# An antibody Fv against the clostridial protease Prp

A tryptophan on the first strand of Prp, the ribosomal processing cysteine protease of Clostridia, marked one side of this binding site. From there the surface ran across neighbouring strands to an acidic loop and a polar helix face.

Target sequence: MIWVTVVRTKDNQIRSFQVSGHAEYAESGQDIVCSAVSALTITTINALSMYTSQVFETDADEESGCITVNFTEPLNHDGELLVNSMILGLRTIENEYNDEYIHVDFREV

Starting Fv: VH: QVQLVQSGAEVKKPGASVKVSCKAFGYIFTDYYIHWVRQAPGQGLEWVGWIDPELGSTKYAQKFQGRVTMTRDTSISTAYMELSRLRSDDTAVYYCARRKIEYSTLILDVWGQGTMVTVSS VL: DIQMTQSPSSVSASVGDRVTIACRASQDISNSLNWYQQRPGKAPQLLIYAADRLQSGVPSRFSGSGSGTDFTLTINSLQPEDFATYYCQQSYTTPWTFGGGTKLEIK

Backbone model:
């Protein structure tokens, strides 16, 4: 099971996101979902770093498959676009697989 | 505060349809799935299905597949459940509930007050 | 589908008593087990999630335990407001399924 947590303020400013868990041995569908989630997440982080001036910190644990991104400064326009695009993609994957392999959660701070 | 408010009781004849509404207050409606659960008089709880209000995707329990349709209107933060070709054993209280994630667990943390649907000749 | 077997179906008890309610899943559901309280004429309310975690605002006299297939709800020092029906529910996979309920009545 893959858990996605997006932390944002009451005015919808995203402060962090975490993608945790990864496919344990899957009998169907989970390897594809895990690959799609990883590709989308990693590409978004790389794009933030390479193509924008957005300031953020990452913590990645390859053994657990847990990736945490903290926005130490507010999302700028480009950062907001990339992160919201990632969230839309993750929510789309969640829906395509009937909420069976990935869950996207929102928390308010 | 966080609240789900449902439409009023309905009395229907066999073969008719019913549409129950569930209006959300106090949170971002599109963040959380809405589940529907029913309870026949004097009976336990039975899961009907869910809707993702953001994307409009749905999943239904197999016994309701083909008879139930879940929709939403995000402009008024309202979810709907429509059940068609009603029969007497569809008589129940129908609840909507918000799905949330806590400690890697899916929960129904907020419930509507319920809508009694009575199907009788 | 995962069947949830709840026992007993009813319990008579007095204020101050300790009550234990059992729930068994037909397959391993890890800790994906929730407990709901339903008062007469009211919607269910979440009591315990993830087998042993108290929902915010739930008194500490409620506790949950178990994992895998066997789960228990315990109410210590029963209060008048605790006379209700209790349901276990698995959220491990759809369709989500509930136990048959345990009605807790005043003796």
């Amino acid at each position: 099971m893959i858990w996605v947590t997006v932390v944002r303020t009451k005015d919808n400013q995203i402060r962090s996101f975490q993608v945790s868990g990864h496919a344990e041995y899957a009998e169907s569908g989970q390897d594809i979902v895990c690959s799609a989630v990883s590709a989308l997440t990693i590409t978004t982080i790389n794009a933030l770093s390479m193509y924008t001036s957005q300031v953020f910190e990452t913590d990645a644990d390859e053994e657990s498959g847990c990736i945490t991104v903290n926005f130490t400064e507010p999302l700028n326009h480009d950062g907001e676009l990339l992160v919201n695009s990632m969230i839309l993609g993750l929510r789309t994957i969640e829906n395509e697989y009937n909420d069976e392999y990935i869950h996207v959660d929102f928390r308010e701070v | 505060q966080v609240q789900l408010v449902q439409s009023g009781a309905e009395v229907k004849k066999p073969g008719a349809s019913v549409k129950v509404s569930c209006k959300a207050f106090g949170y971002i409606f599109t963040d959380y799935y809405i589940h529907w659960v029913r309870q026949a008089p004097g009976q336990g709880l039975e899961w009907v299905g869910w809707i993702d209000p953001e994307l409009g995707s749905t999943k239904y329990a197999q016994k309701f597949q083909g008879r139930v349709t879940m929709t939403r209107d995000t402009s008024i933060s309202t979810a709907y459940m429509e059940l068609s070709r009603l029969r007497s054993d569809d008589t129940a209280v129908y609840y909507c509930a918000r799905r949330k994630i806590e400690y890697s667990t899916l929960i129904l943390d907020v419930w509507g007050q319920g809508t009694m649907v009575t199907v009788s000749s | 589908d995962i069947q949830m077997t709840q026992s007993p179906s009813s319990v008579s008890a007095s204020v101050g008593d300790r009550v234990t309610i059992a729930c068994r899943a037909s397959q391993d559901i890890s800790n994906s087990l929730n407990w709901y309280q339903q008062r007469p004429g009211k919607a269910p309310q979440l009591l315990i999630y993830a087998a042993d975690r108290l929902q915010s605002g739930v008194p500490s006299r409620f506790s949950g335990s178990g994992s895998g297939t066997d789960f228990t709800l315990t109410i210590n020092s029963l209060q008048p407001e605790d006379f209700a029906t209790y349901y276990c529910q698995q959220s491990y996979t759809t369709p989500w399924t509930f136990g048959g309920g345990t009605k807790l009545e005043i003796k």

Structures and outcomes alike were computed rather than measured, with binding predicted from a model's assessment of the interface. Numbering is sequential along each chain, not by an antibody scheme.

At the start, the contacts came from the heavy chain rather than the light. CDR-H1 spanned the target's helix and last strand, CDR-H2 covered the helix and loop, and CDR-H3 reached from the loop to target Trp3. Each mutant was made from the best design so far, the incumbent, and compared with it.

## CDR-H3, from the strands to the acidic loop

Heavy I107S replaced an isoleucine that had no consistent contact with the target. The mutant ranked far lower, and its position on Prp could not be predicted reliably. Direct contacts do not explain this; perhaps the isoleucine supported the conformation of CDR-H3.

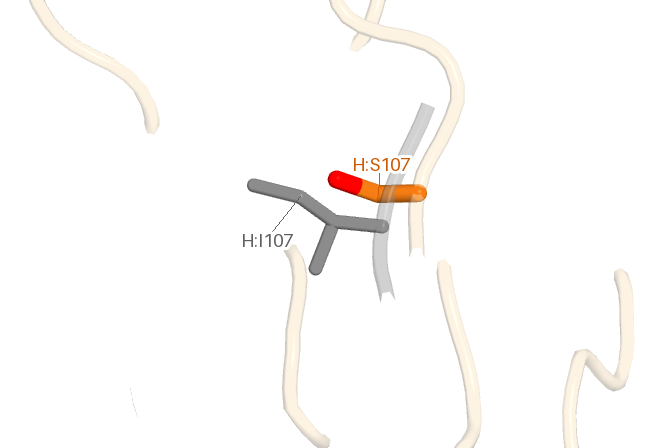
Heavy I107S, with the old side chain gray and the new one orange; target residues, blue in other close-ups, are too distant to appear. Only one of the repeated predictions is pictured each time, with dashes for its possible hydrogen bonds; only those that persist from model to model count as bonds in the text.

Heavy S104Y put an aromatic ring where a serine had rested against target Trp3. Predicted affinity hardly moved, and the incumbent stayed. The tyrosine also lay against Trp3, while heavy Lys59 lost contact with target Asn98. The larger side chain apparently offered no net advantage.

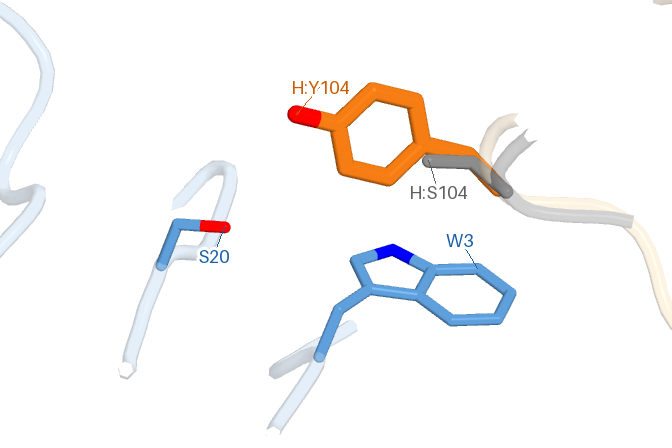
Heavy S104Y beside target Trp3 and Ser20.

Heavy R99E reversed the charge of an arginine that formed salt bridges with target Glu94 and Asp99. The predicted loss was large. No dependable binding orientation emerged, probably because a carboxylate could not replace the positive partner of those acids and would repel them.

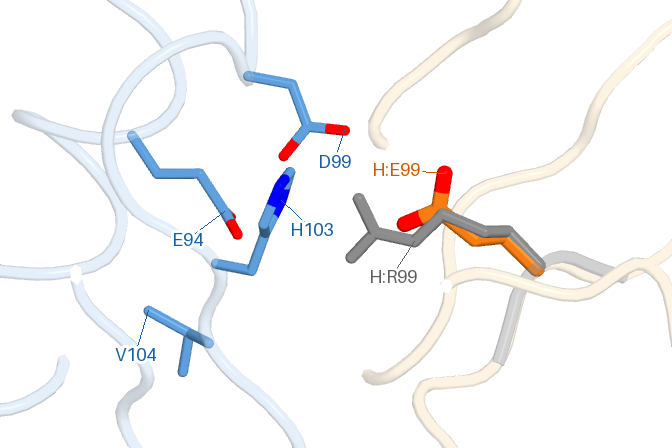
Heavy R99E laid onto the earlier design's pose, with target Glu94, Asp99, His103 and Val104.

## CDR-H2 along the helix and loop

Heavy S57G removed the side chain of a serine that touched target Asn95 and hydrogen-bonded to it. This mutant ranked higher and became the incumbent. The glycine bonded to Asn95 through its backbone, and its conformational freedom may have let the loop sit more comfortably against the helix.

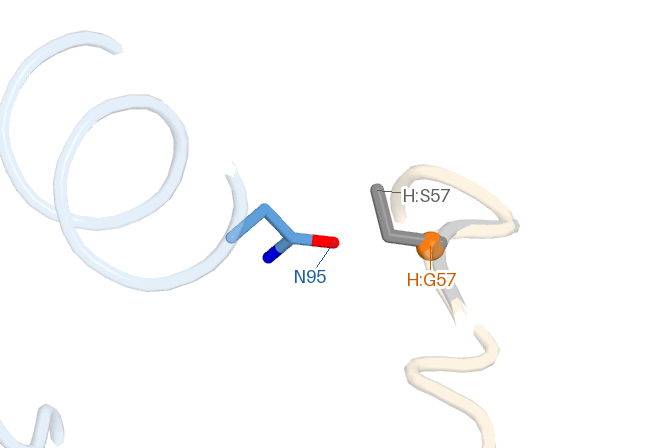
Heavy S57G next to target Asn95.

Heavy D52Y changed an aspartate with mixed surroundings: it paired with target Arg91 and hydrogen-bonded to Asn95, but lay near the negative Glu94. Predicted affinity fell steeply. The tyrosine contacted Arg91 and Asn95 and hydrogen-bonded only to the former, while heavy Leu55 came away from Arg91. The ring was probably too bulky to preserve the local arrangement.

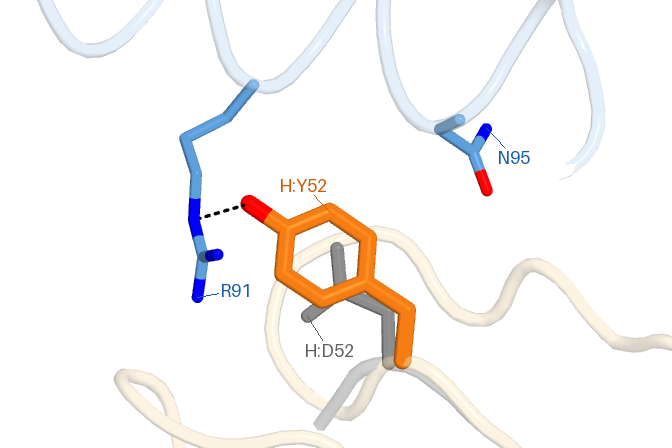
Heavy D52Y with target Arg91 and Asn95.

Heavy K59H replaced a lysine that lay along target Asn98 and made a salt bridge to Glu100. The ranking was essentially unchanged, so the lysine stayed. Histidine kept the Asn98 contact without the bridge, and heavy Arg99 gained a hydrogen bond to the backbone of target Val104. Either the bridge mattered little or the new bond offset its loss.

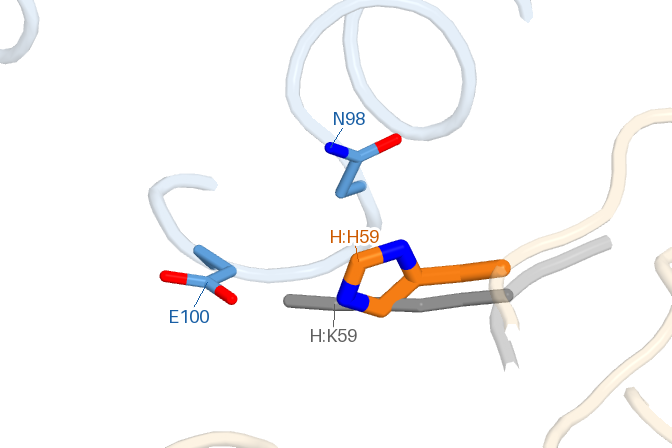
Heavy K59H near target Asn98 and Glu100.

## CDR-H3 over the last strand

Heavy L106N exchanged a leucine resting on target His103 for a small amide. The result was a much poorer predicted binder. The asparagine only grazed target Asp105, and although heavy Asp52 no longer sat close to target Glu94, that did not compensate. Losing the packing against His103 was a likely cause.

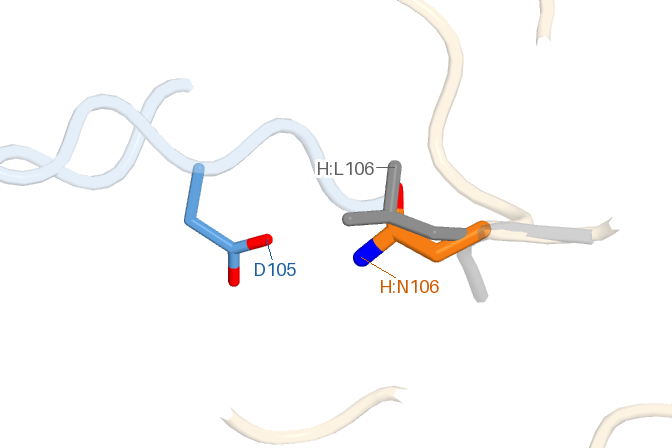
Heavy L106N and target Asp105, with the old binder laid onto the new pose.

## CDR-H2 and CDR-H1 at the helix and strand

Heavy D52N neutralised the aspartate that bridged to target Arg91, bonded to Asn95 and sat near Glu94. Predicted affinity rose, and the edit was carried forward with S57G. Asparagine kept the Asn95 hydrogen bond, and heavy Glu54 took over the salt bridge to Arg91, though heavy Tyr33 lost a bond to Asn95. The amide probably relieved repulsion from Glu94 while preserving the aspartate's shape.

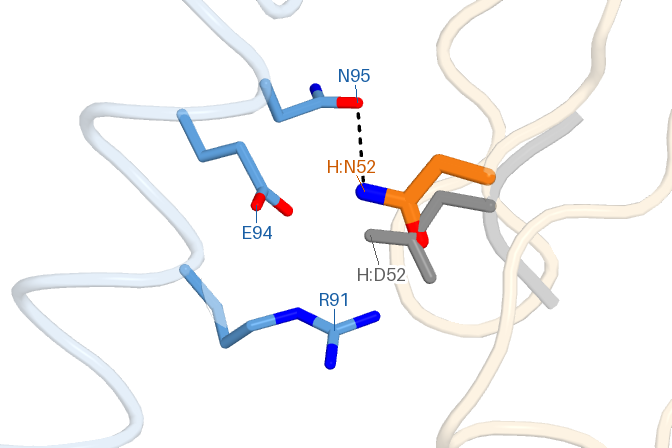
Heavy D52N among target Arg91, Glu94 and Asn95.

Heavy Y32K, in CDR-H1, replaced a tyrosine that hydrogen-bonded to the backbone of target Phe106. The mutant was a better predicted binder and became the new incumbent. Lysine retained that bond and added a salt bridge to target Asp105, the likeliest source of the gain. Heavy Ile101 also gained a backbone hydrogen bond to Asp105, and heavy Leu106 met target Trp3, while heavy Leu55 lost touch with target Thr92.

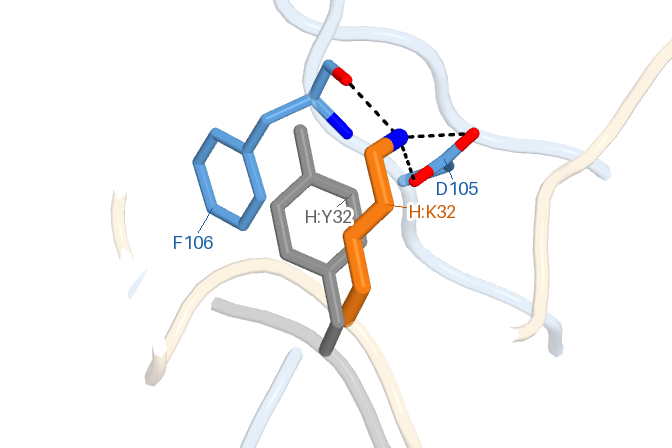
Heavy Y32K with target Asp105 and Phe106.

Heavy N52I put a branched hydrocarbon in place of the asparagine bonded to target Asn95. It ranked lower, and the asparagine was kept. Isoleucine touched Asn95 without a hydrogen bond, and a new bond from heavy Tyr33 to target Asp99 did not make up the difference. Position 52 seemed to suit a compact, polar, uncharged residue.

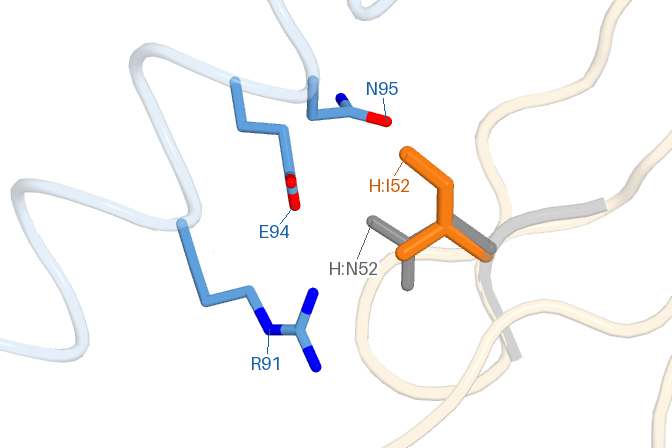
Heavy N52I with target Arg91, Glu94 and Asn95.

## Around target Glu94 and Asp99

Heavy R99Y substituted a neutral aromatic for the arginine, which in this incumbent paired with target Asp99. Predicted affinity dropped sharply. The tyrosine found no lasting contact with the target, suggesting that size could not stand in for positive charge.

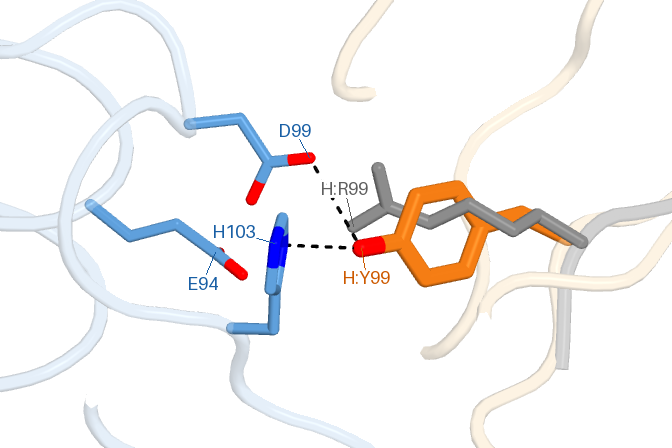
Heavy R99Y near target Glu94, Asp99 and His103.

Heavy Y33A cut back a CDR-H1 tyrosine that lay against target Glu94 and Asp99 and hydrogen-bonded to Glu94. A large predicted loss followed. Alanine made no persistent contact, and hydrogen bonds from the heavy Asp31 backbone to target Arg91 and from heavy Asn52 to target Asn95 disappeared, although heavy Glu54 gained packing against Arg91. The tyrosine probably helped seat its neighbours as well as making its own contacts.

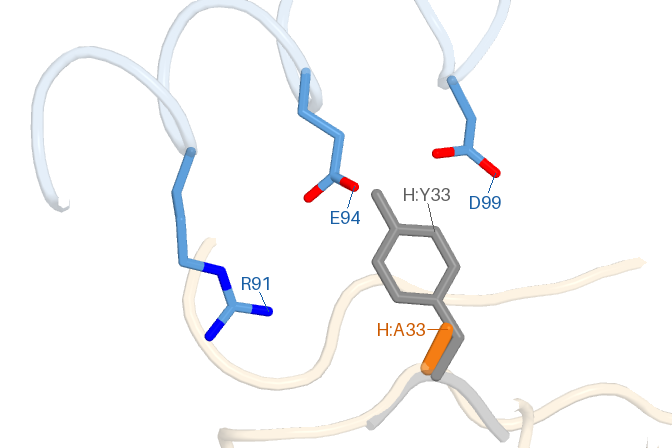
Heavy Y33A with target Arg91, Glu94 and Asp99.

Heavy R99S traded the arginine bridging to target Asp99 for a short polar residue. This mutant ranked far below the incumbent. Serine merely brushed target His103 and Asp105, and heavy Trp50 left target Asn98. Heavy Ile101 and Glu102 picked up a backbone hydrogen bond and a salt bridge, respectively, to target Arg107, without rescuing the design. Together, the replacements at heavy position 99 pointed to a need for a long, positive side chain.

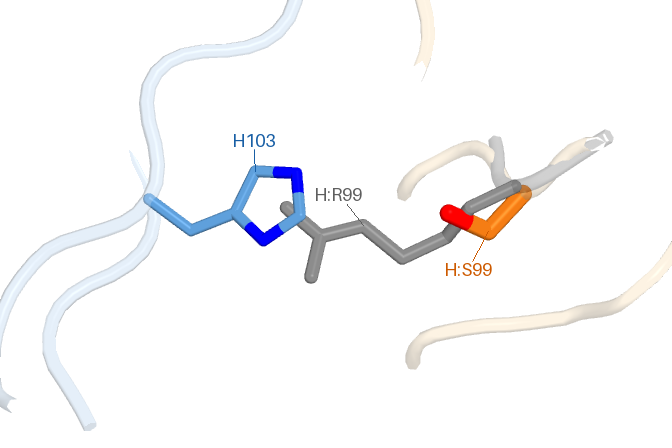
Heavy R99S and target His103, with the old binder laid onto the new pose.

Heavy W50L shrank a CDR-H2 tryptophan that covered target Asn98 and Asp99. Predicted affinity held about level, and the edit was not kept. Leucine made only glancing contact with Asp99, while heavy Lys59 gained a hydrogen bond to the Asn98 backbone. The ring may have contributed little, or the new bond may have compensated.

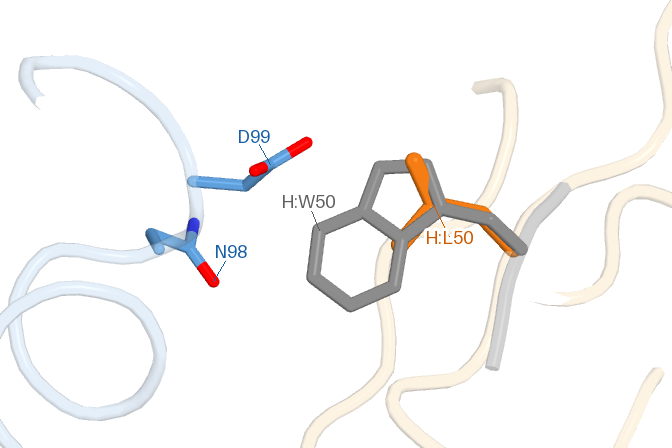
Heavy W50L beside target Asn98 and Asp99.

## The strands beneath CDR-H3 and CDR-H1

Heavy L106Q replaced the leucine, now touching both target Trp3 and His103, with glutamine. The mutant ranked about even with the incumbent, which remained. Glutamine gave up Trp3 but stayed against His103 and hydrogen-bonded to it, and heavy Arg99 also gained a bond to that histidine. Set beside the asparagine result, this suggested that polarity was tolerable if the side chain still reached His103, although the two edits were made in different backgrounds.

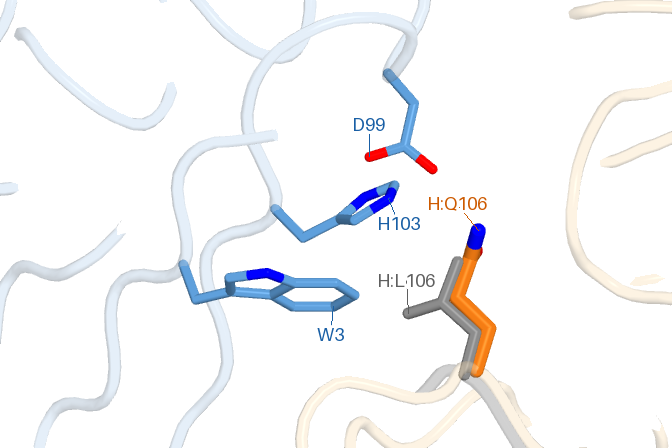
Heavy L106Q with target Trp3, Asp99 and His103.

Heavy I28L swapped an isoleucine that just skimmed target Arg8 for its isomer. There was no clear predicted gain or loss, and isoleucine stayed. Leucine touched Arg8 just as lightly, as might be expected of a conservative edit at the rim.

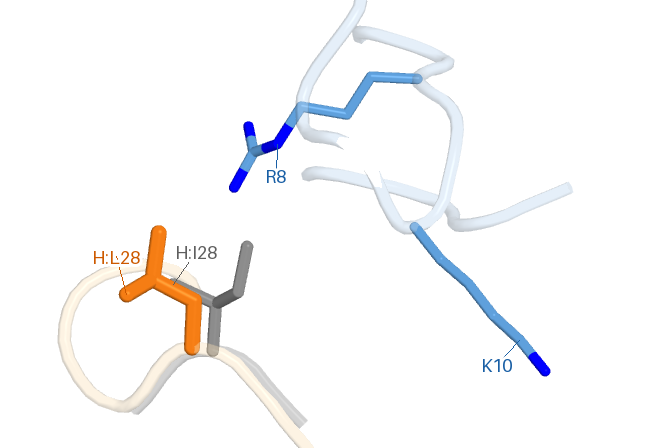
Heavy I28L near target Arg8 and Lys10.

## The whole interface

The best design carried heavy Y32K/D52N/S57G with an unchanged light chain. It ranked far higher than the starting Fv, and its interface was predicted with confidence.

Final Fv: VH: QVQLVQSGAEVKKPGASVKVSCKAFGYIFTDKYIHWVRQAPGQGLEWVGWINPELGGTKYAQKFQGRVTMTRDTSISTAYMELSRLRSDDTAVYYCARRKIEYSTLILDVWGQGTMVTVSS VL: DIQMTQSPSSVSASVGDRVTIACRASQDISNSLNWYQQRPGKAPQLLIYAADRLQSGVPSRFSGSGSGTDFTLTINSLQPEDFATYYCQQSYTTPWTFGGGTKLEIK

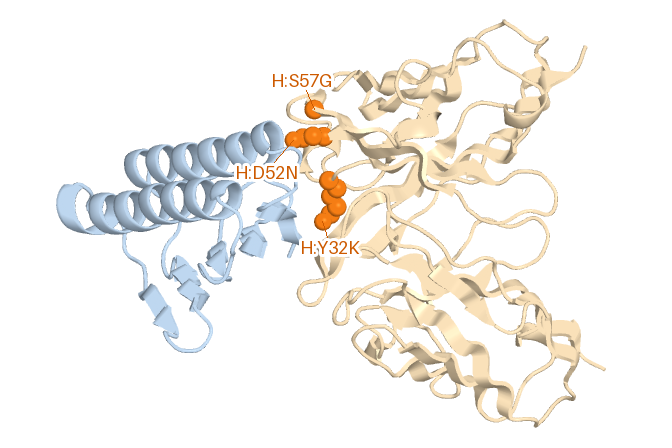
The final complex, with the target pale blue, the binder pale orange and side chains that differ from the start as orange spheres.

The predictions favored a binder that matched Prp's acidic surface. That meant heavy Arg99 opposite target Asp99, heavy Lys32 opposite target Asp105, and the ring and hydroxyl of heavy Tyr33 against target Glu94. At the helix they favored a small neutral amide at heavy 52 and glycine at heavy 57, both bonded to target Asn95, leaving heavy Glu54 to pair with target Arg91. Over the strands, heavy 106 appeared to need enough reach to rest on target His103, as leucine and glutamine did. Heavy Asp31 and Ile101 also contacted these strands but were never varied.

Heavy positions 28, 50, 59 and 104 each tolerated the one replacement tried, without predicted benefit. The edits to avoid, by these predictions, were removing the charge of heavy Arg99, truncating heavy Tyr33, placing a bulky or nonpolar residue at heavy 52, using a short amide at heavy 106, and turning heavy Ile107 into serine, even though that isoleucine made no lasting contact with the target.